# Designing a minibinder against corrinoid adenosyltransferase

The target is corrinoid adenosyltransferase from unclassified Mycoplasmatota, possibly one domain of it.

Target sequence: MKIYTKKGDSGETDLLVRRVKKNDLHIEVNGQIDEVMATILVAKQHINDQKTLEILDQIHYTFYQMAYEIALDDINQCKVFEKDVDFLENEIDSMDEKLEKLTKFIQLDENPAQAWLNMCRVKSRALERVLVELDSHKKINPYTLKYVNRLSDFFFTLGRSH

Starting binder: MTKKEAIKIIYELYKSSLKRIKERYDMLFELLKKSGDSDDEKKKIRKKLKKYQPKEVETAYKKFLLMLKWVLES

A model of the two together, with the target as the first chain:
Amino acid sequence: MKIYTKKGDSGETDLLVRRVKKNDLHIEVNGQIDEVMATILVAKQHINDQKTLEILDQIHYTFYQMAYEIALDDINQCKVFEKDVDFLENEIDSMDEKLEKLTKFIQLDENPAQAWLNMCRVKSRALERVLVELDSHKKINPYTLKYVNRLSDFFFTLGRSH
Amino acid sequence: MTKKEAIKIIYELYKSSLKRIKERYDMLFELLKKSGDSDDEKKKIRKKLKKYQPKEVETAYKKFLLMLKWVLES
């Protein structure tokens, strides 16, 4: 099948351009998912706390579910759920309670764990931007958007506790 | 850094990207196999996964060629 038609700038040409642009965006989203997952694995190499490692493993697994959901491209077959967002929020709240009691200082990215957790935050924000763009073309799972938004807060808070 | 060293790094990044794409799609196919979806739904989803995986591989290759071209022309 030819990539374009001979009808010039008809409605068929616009549909083909929009279809190609959407497919490129799916590939970009998958690439950003890969970057977050890879960065989490690097951060884990600098973390010794077993509870934190288990939380990061759960997030990493949720990213496989997210990638699966994005590939399905069907709002009726969501794989990221409210409970996944609740998981992040509960962990943030638990850490915030401890940080509020322990420090008033602004932490710097001066050790490898903090630096890589901050990179996880940066990559999460990059993923959020491409997910928002994808959502603008065709509605995606709102819990996935919320999850990635909360994830940047999670990595920020986790970085402060290290 | 020499051009030879830069090209080697770019190639290793490309190979790493291909490995990660394969690992992710292996997991996605495993999730599909274990899903409670009907056989018809699984067939539809498998077709989508088989469509996207080669496109990601192609995109990784195009990114590699662009980085290679940049190094050779710099």

All structures and binding outcomes here are computational estimates, not measurements.

## Step 1

Problem: With the starting binder as the template, what does R24H/T59F/K63N do?

Solution: The trio is predicted to impair binding, and no reliable pose emerges. In the template, binder Arg24 lies against target Tyr64 and binder Thr59 against target Ile27, while binder Lys63 has no steady partner. Rings may fit these sites poorly, but no swap can be singled out.

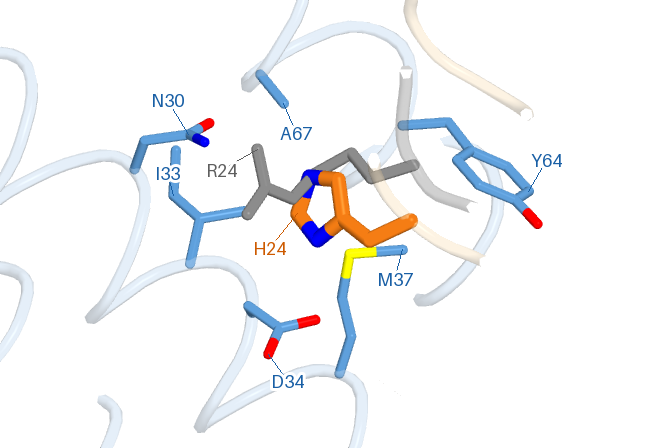
R24H near target Asp34 and Tyr64, with the old side chain gray, the new one orange and target residues blue. Each close-up shows one of several predicted models, with close polar atoms joined by dashes; the text goes by what most predictions agree on, which may be fewer bonds.

## Step 2

Problem: What happens with R24A alone, in the binder's first helix?

Solution: It is predicted to impair binding, leaving the pose uncertain. Alanine lacks the long arginine chain that rests on target Tyr64, which suggests that this reach matters.

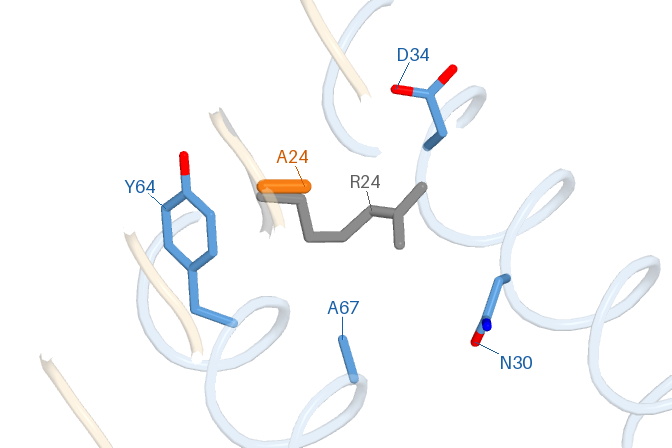
R24A laid onto the template's pose, near target Tyr64 and Ala67.

## Step 3

Problem: How does L31A/I45H/T59Y fare?

Solution: These swaps are predicted to impair binding, with no dependable placement. Binder Leu31 originally covers target Tyr64, Gln65 and Tyr68, and binder Ile45 meets target Leu72. Shrinking one hydrophobic side chain, making another polar or enlarging binder Thr59 could each contribute.

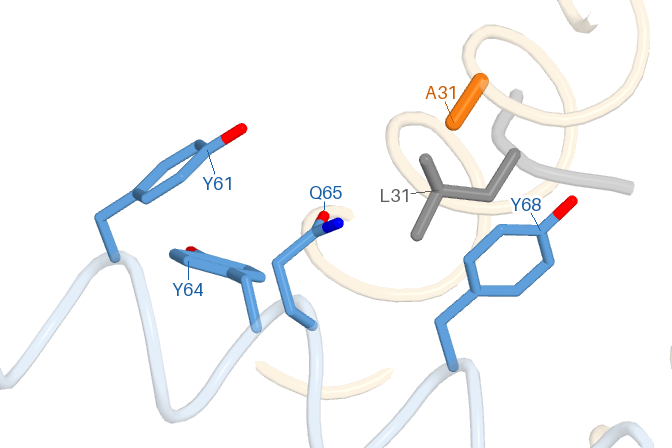
L31A beside target Tyr64, Gln65 and Tyr68.

## Step 4

Problem: And L31T by itself?

Solution: Threonine is predicted to impair binding, and the model cannot settle on a pose. Shorter and more polar than leucine, it probably covers the target's Tyr64 and Tyr68 rings less well.

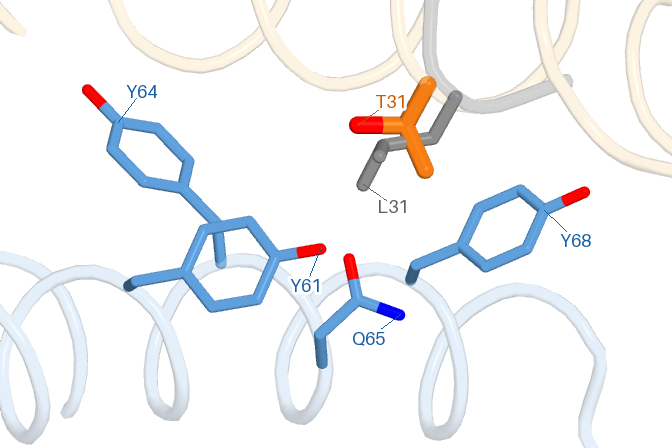
L31T beside target Tyr64, Gln65 and Tyr68.

## Step 5

Problem: K63D reverses a charge in the binder's second helix. What follows?

Solution: The swap is predicted to improve binding and joins the template. Neither side chain contacts the target steadily, so the effect appears indirect. Elsewhere, binder Tyr25 gains a hydrogen bond to target Asn30. Binder Glu41 gains one to target Gln77 but also nears the like-charged target Asp74, and binder Thr59 loses its packing on target Ile27.

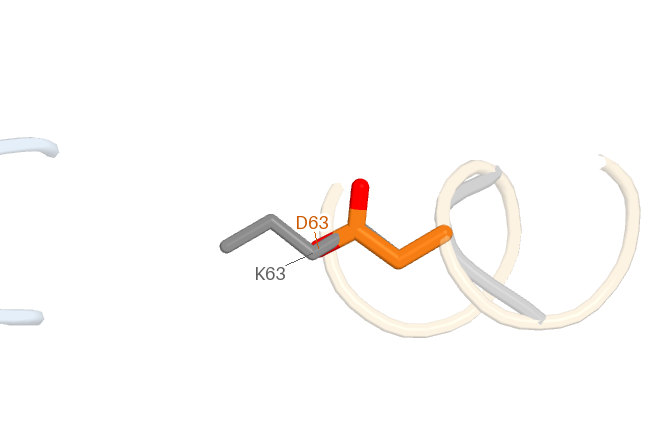
K63D, with the old binder laid onto the new pose and no target residue close enough to draw.

## Step 6

Problem: What comes of I9V/L13F/L49M?

Solution: Together they are predicted to impair binding, and the pose becomes unreliable. Binder Ile9 and Leu13 have no steady target partners, and binder Leu49 only grazes target Ala71. The contacts do not explain the result, though the binder's own packing may be disturbed.

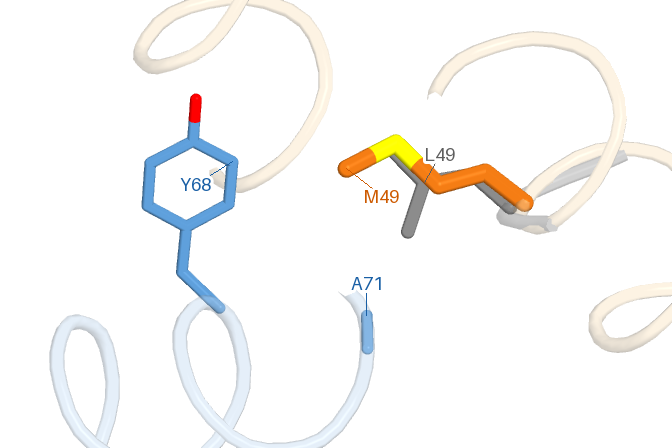
L49M near target Tyr68 and Ala71.

## Step 7

Problem: What does another charge reversal, K62E, do?

Solution: Glutamate here is predicted to improve binding, so the template takes it on. Binder position 62 has no steady contact before or after, although a negative charge might suit nearby target Lys22. Binder Glu41 also leaves target Asp74, possibly easing repulsion, while giving up its hydrogen bond to target Gln77.

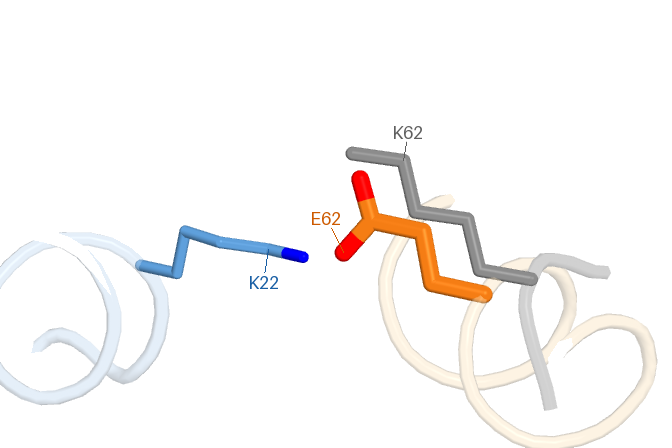
K62E with target Lys22.

## Step 8

Problem: What is the effect of L49F, in the second helix?

Solution: Predicted binding stays about the same, and the template keeps leucine. The larger ring packs against target Tyr68 and Ala71, where leucine only brushes Ala71. Added contact does not necessarily make a better design.

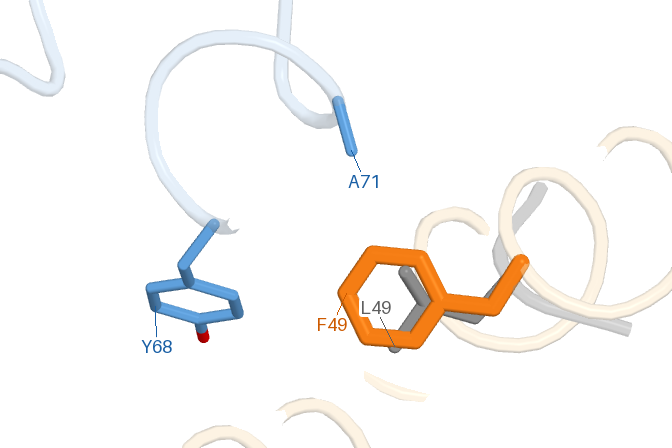
L49F beside target Tyr68 and Ala71.

## Step 9

Problem: What if L49F comes as part of R24L/L49F/E56D?

Solution: This set is predicted to impair binding severely, with no trustworthy pose. Since L49F alone is neutral, suspicion falls on the other swaps or their combination. Binder Arg24 normally rests on target Tyr64, while binder Glu56 lies against target Ile27 and Asn30 and hydrogen-bonds to the latter. Both replacements have less reach.

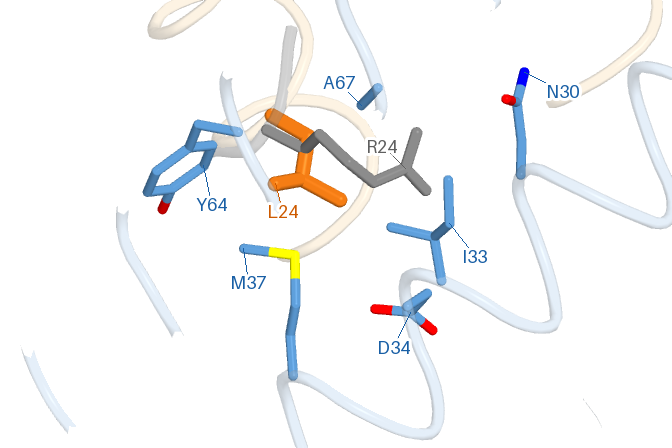
R24L laid onto the template's pose, near target Asp34, Tyr64 and Ala67.

## Step 10

Problem: How does R20L/M27L/L28F, all in the first helix, compare with the template?

Solution: It is predicted to impair binding greatly. Binder Leu20 cannot keep arginine's salt bridge to target Asp34, and binder Arg24 takes it over as the pose shifts. Binder Leu27 still meets target Tyr64, and binder Phe28 adds target Ala71 to leucine's contacts with Ala67 and Tyr68. However, binder Leu31 loses target Tyr64 and Gln65. The bulkier ring may displace the helix, but it is not tested alone.

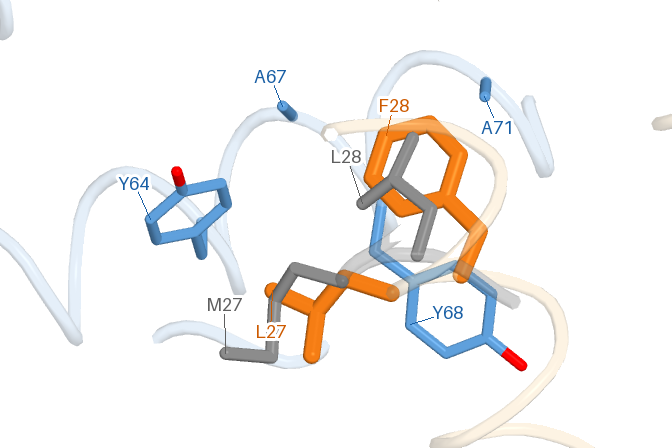
L28F and M27L beside target Tyr64, Ala67, Tyr68 and Ala71.

## Step 11

Problem: What about L28R/L32I/E56M?

Solution: The combination is predicted to impair binding. In a shifted pose, binder Arg28 abandons leucine's place on target Ala67 and Tyr68 for Tyr64, a hydrogen bond to Asn30 and a salt bridge with Asp34. Binder Ile32 stays on target Tyr68, while binder Met56 trades target Ile27 and Asn30 for Gly31 and Asp34. Binder Arg24 replaces Arg20 as a salt-bridge partner of target Asp34. The new polar contacts apparently fail to repay what is lost.

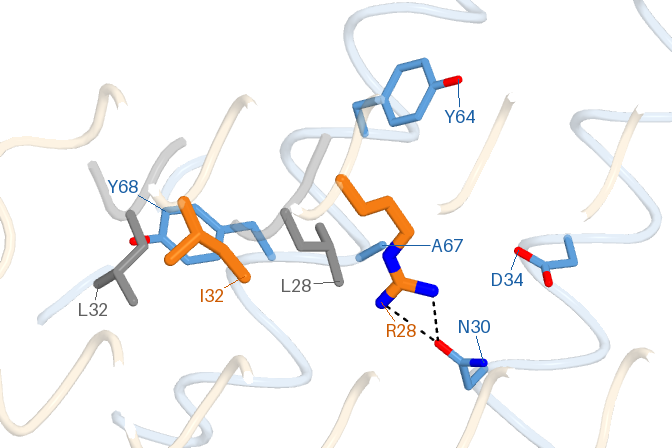
L28R and L32I with target Asn30, Asp34, Tyr64 and Tyr68.

## Step 12

Problem: S35D/D37F/T59V changes two loop residues and one in the second helix. What results?

Solution: These swaps are predicted to improve binding greatly, and all three enter the template. Binder Ser35 only skims target Tyr68, whereas Asp35 packs against it, hydrogen-bonds to it and forms a salt bridge with target Lys79. Binder Phe37 rests on target Leu72 and Gln77, replacing an aspartate with only glancing contacts. Binder Val59, like threonine, hardly reaches target Ile27.

Elsewhere, binder Arg24 gains target Ala67, and binder Lys48 hydrogen-bonds to the backbone of target Ala71. The loop's matched charge and added hydrophobic surface are a plausible explanation, though no swap is isolated.

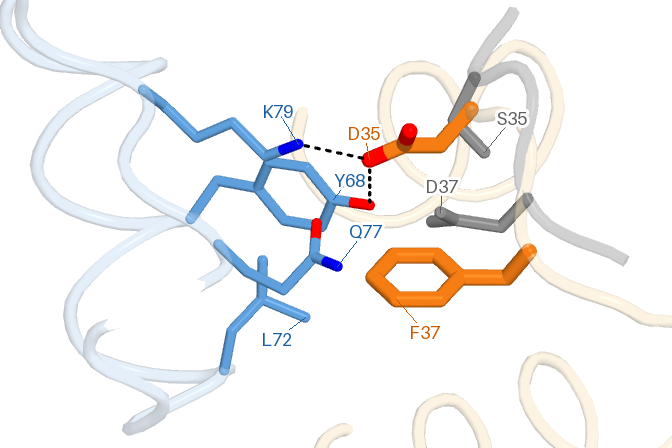
D37F and S35D with target Tyr68, Leu72, Gln77 and Lys79.

## Step 13

Problem: What does I9E, early in the first helix, do?

Solution: It is predicted to leave binding essentially unchanged and is not kept. Neither side chain steadily touches the target, which probably explains the tolerance.

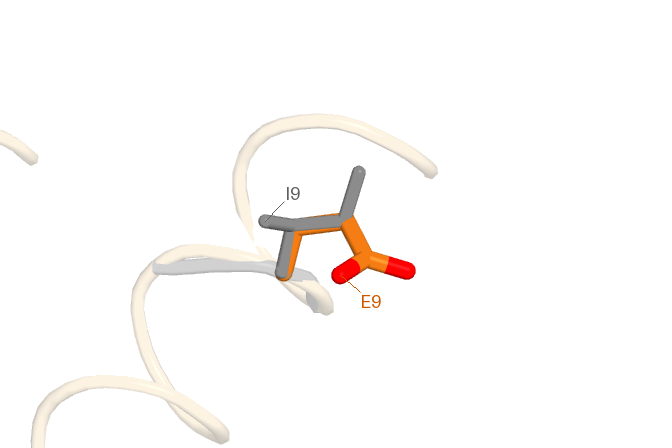
I9E, with the old binder laid onto the new pose and no target residue close enough to draw.

## Step 14

Problem: What happens when R20L is made alone?

Solution: Predicted binding holds roughly level, and the template retains arginine. Binder Leu20 loses the salt bridge to target Asp34 but packs against Asp34 and Ala38. The pose shifts, and binder Arg24 leaves target Tyr64 to pair with Asp34, perhaps compensating.

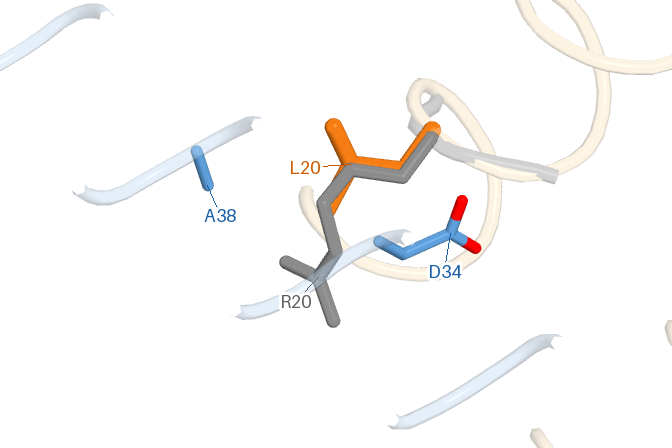
R20L near target Asp34 and Ala38, with the old binder laid onto the new pose.

## Step 15

Problem: And R20L/R24F/K48F?

Solution: The trio is predicted to impair binding sharply, leaving no credible pose. Both binder arginines seen pairing with target Asp34 are gone. Phenylalanine also cannot make the side-chain hydrogen bonds from binder Lys48 to the backbone of target Ala71 and Leu72. Either loss could matter, since R20L alone is tolerated.

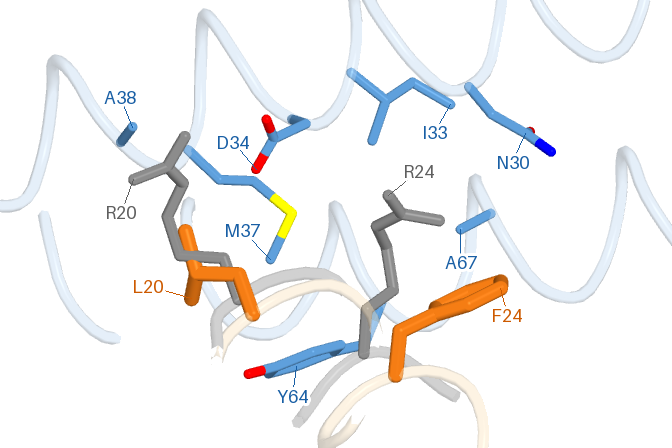
R24F and R20L laid onto the template's pose, near target Asp34, Ala38 and Tyr64.

## Step 16

Problem: How does Y25L/F37Y/K55F fare?

Solution: It is predicted to impair binding heavily, and its placement is uncertain. In the template, binder Tyr25 lightly touches target Asn30, binder Phe37 covers target Leu72 and Gln77, and binder Lys55 lies along target Ile27. An added hydroxyl might be unwelcome near target Leu72, but the three effects cannot be separated.

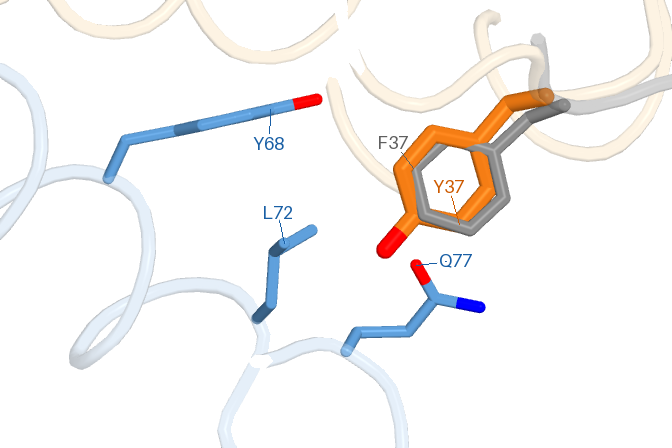
F37Y laid onto the template's pose, near target Tyr68, Leu72 and Gln77.

## Step 17

Problem: L31I keeps the size but moves the branch point. What is the effect?

Solution: Isoleucine is predicted to impair binding. It keeps target Tyr64 and Tyr68 but misses Gln65. Binder Arg24 also loses target Ala67, and binder Lys48 its hydrogen bond to target Ala71. Shape seems to count here as well as hydrophobicity.

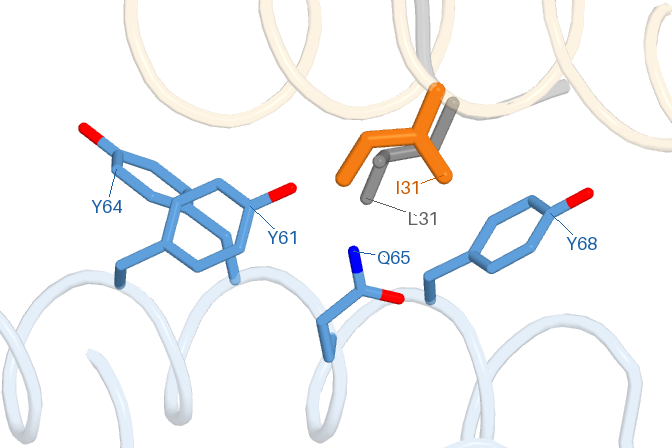
L31I beside target Tyr64, Gln65 and Tyr68.

## Step 18

Problem: What does L31V do?

Solution: Valine is predicted to impair binding substantially. Of leucine's three target partners it retains only Tyr64. The pose shifts, with binder Arg20 leaving target Ala38 and binder Arg24 leaving target Tyr64 and Ala67. Like threonine and isoleucine, valine branches next to the backbone, which may suit this site less well than leucine's more distant fork.

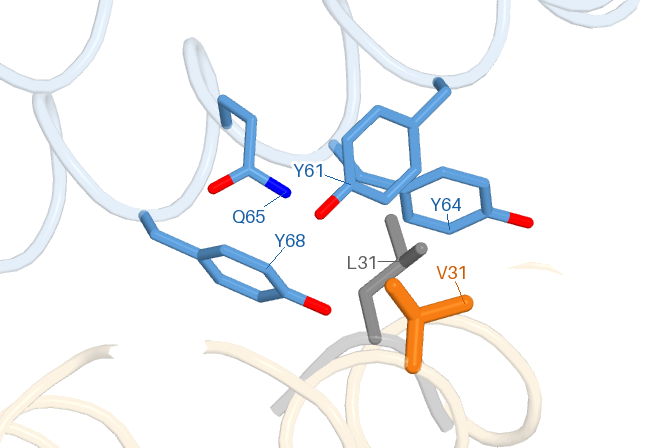
L31V near target Tyr64, Gln65 and Tyr68, with the old binder laid onto the new pose.

## What the target wants

The best design is the template from step 12, carrying S35D/D37F/T59V/K62E/K63D. It is predicted to bind far better than the starting binder, with a confidently modelled interface.

Final binder: MTKKEAIKIIYELYKSSLKRIKERYDMLFELLKKDGFSDDEKKKIRKKLKKYQPKEVEVAYEDFLLMLKWVLES

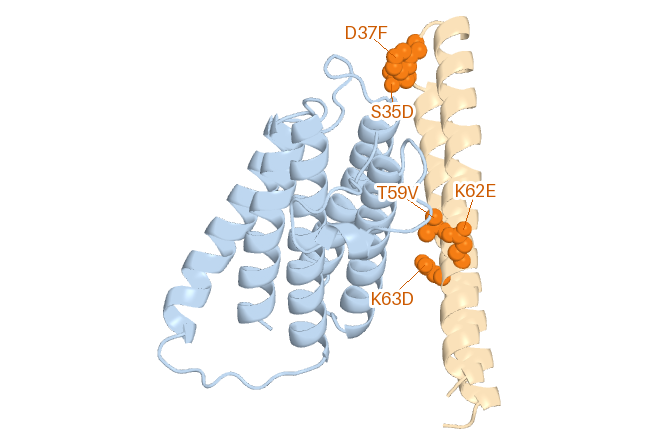
The final complex, with the target pale blue, the binder pale orange and side chains that differ from the start as orange spheres.

The predictions favor hydrophobic cover over target Tyr64, Ala67 and Tyr68, supplied by binder Met27, Leu28, Leu31 and Leu32. Leucine at 31 has the clearest support, as every replacement tried fares worse. In the binder's loop, they favor an acid at 35 facing target Tyr68 and Lys79, together with phenylalanine at 37, which joins binder Ile45 on target Leu72.

Long, charged side chains complete the modelled interface. Binder Arg24 rests on target Tyr64 and Ala67, and binder Arg20 pairs with target Asp34, though leucine is tolerated at 20 while Arg24 remains. Binder Lys48 reaches the backbone of target Ala71 and Leu72. Binder Tyr52, Lys55 and Glu56 surround target Ile27, with Glu56 also hydrogen-bonding to target Asn30. Acids are favored over lysines at binder positions 62 and 63, despite making no steady contact.

The predictions argue against shortening binder Arg24 and against small or β-branched residues at binder position 31. More tentatively, since those swaps come only in groups, they disfavor removing both interface arginines or putting a bulky or charged side chain at binder position 28.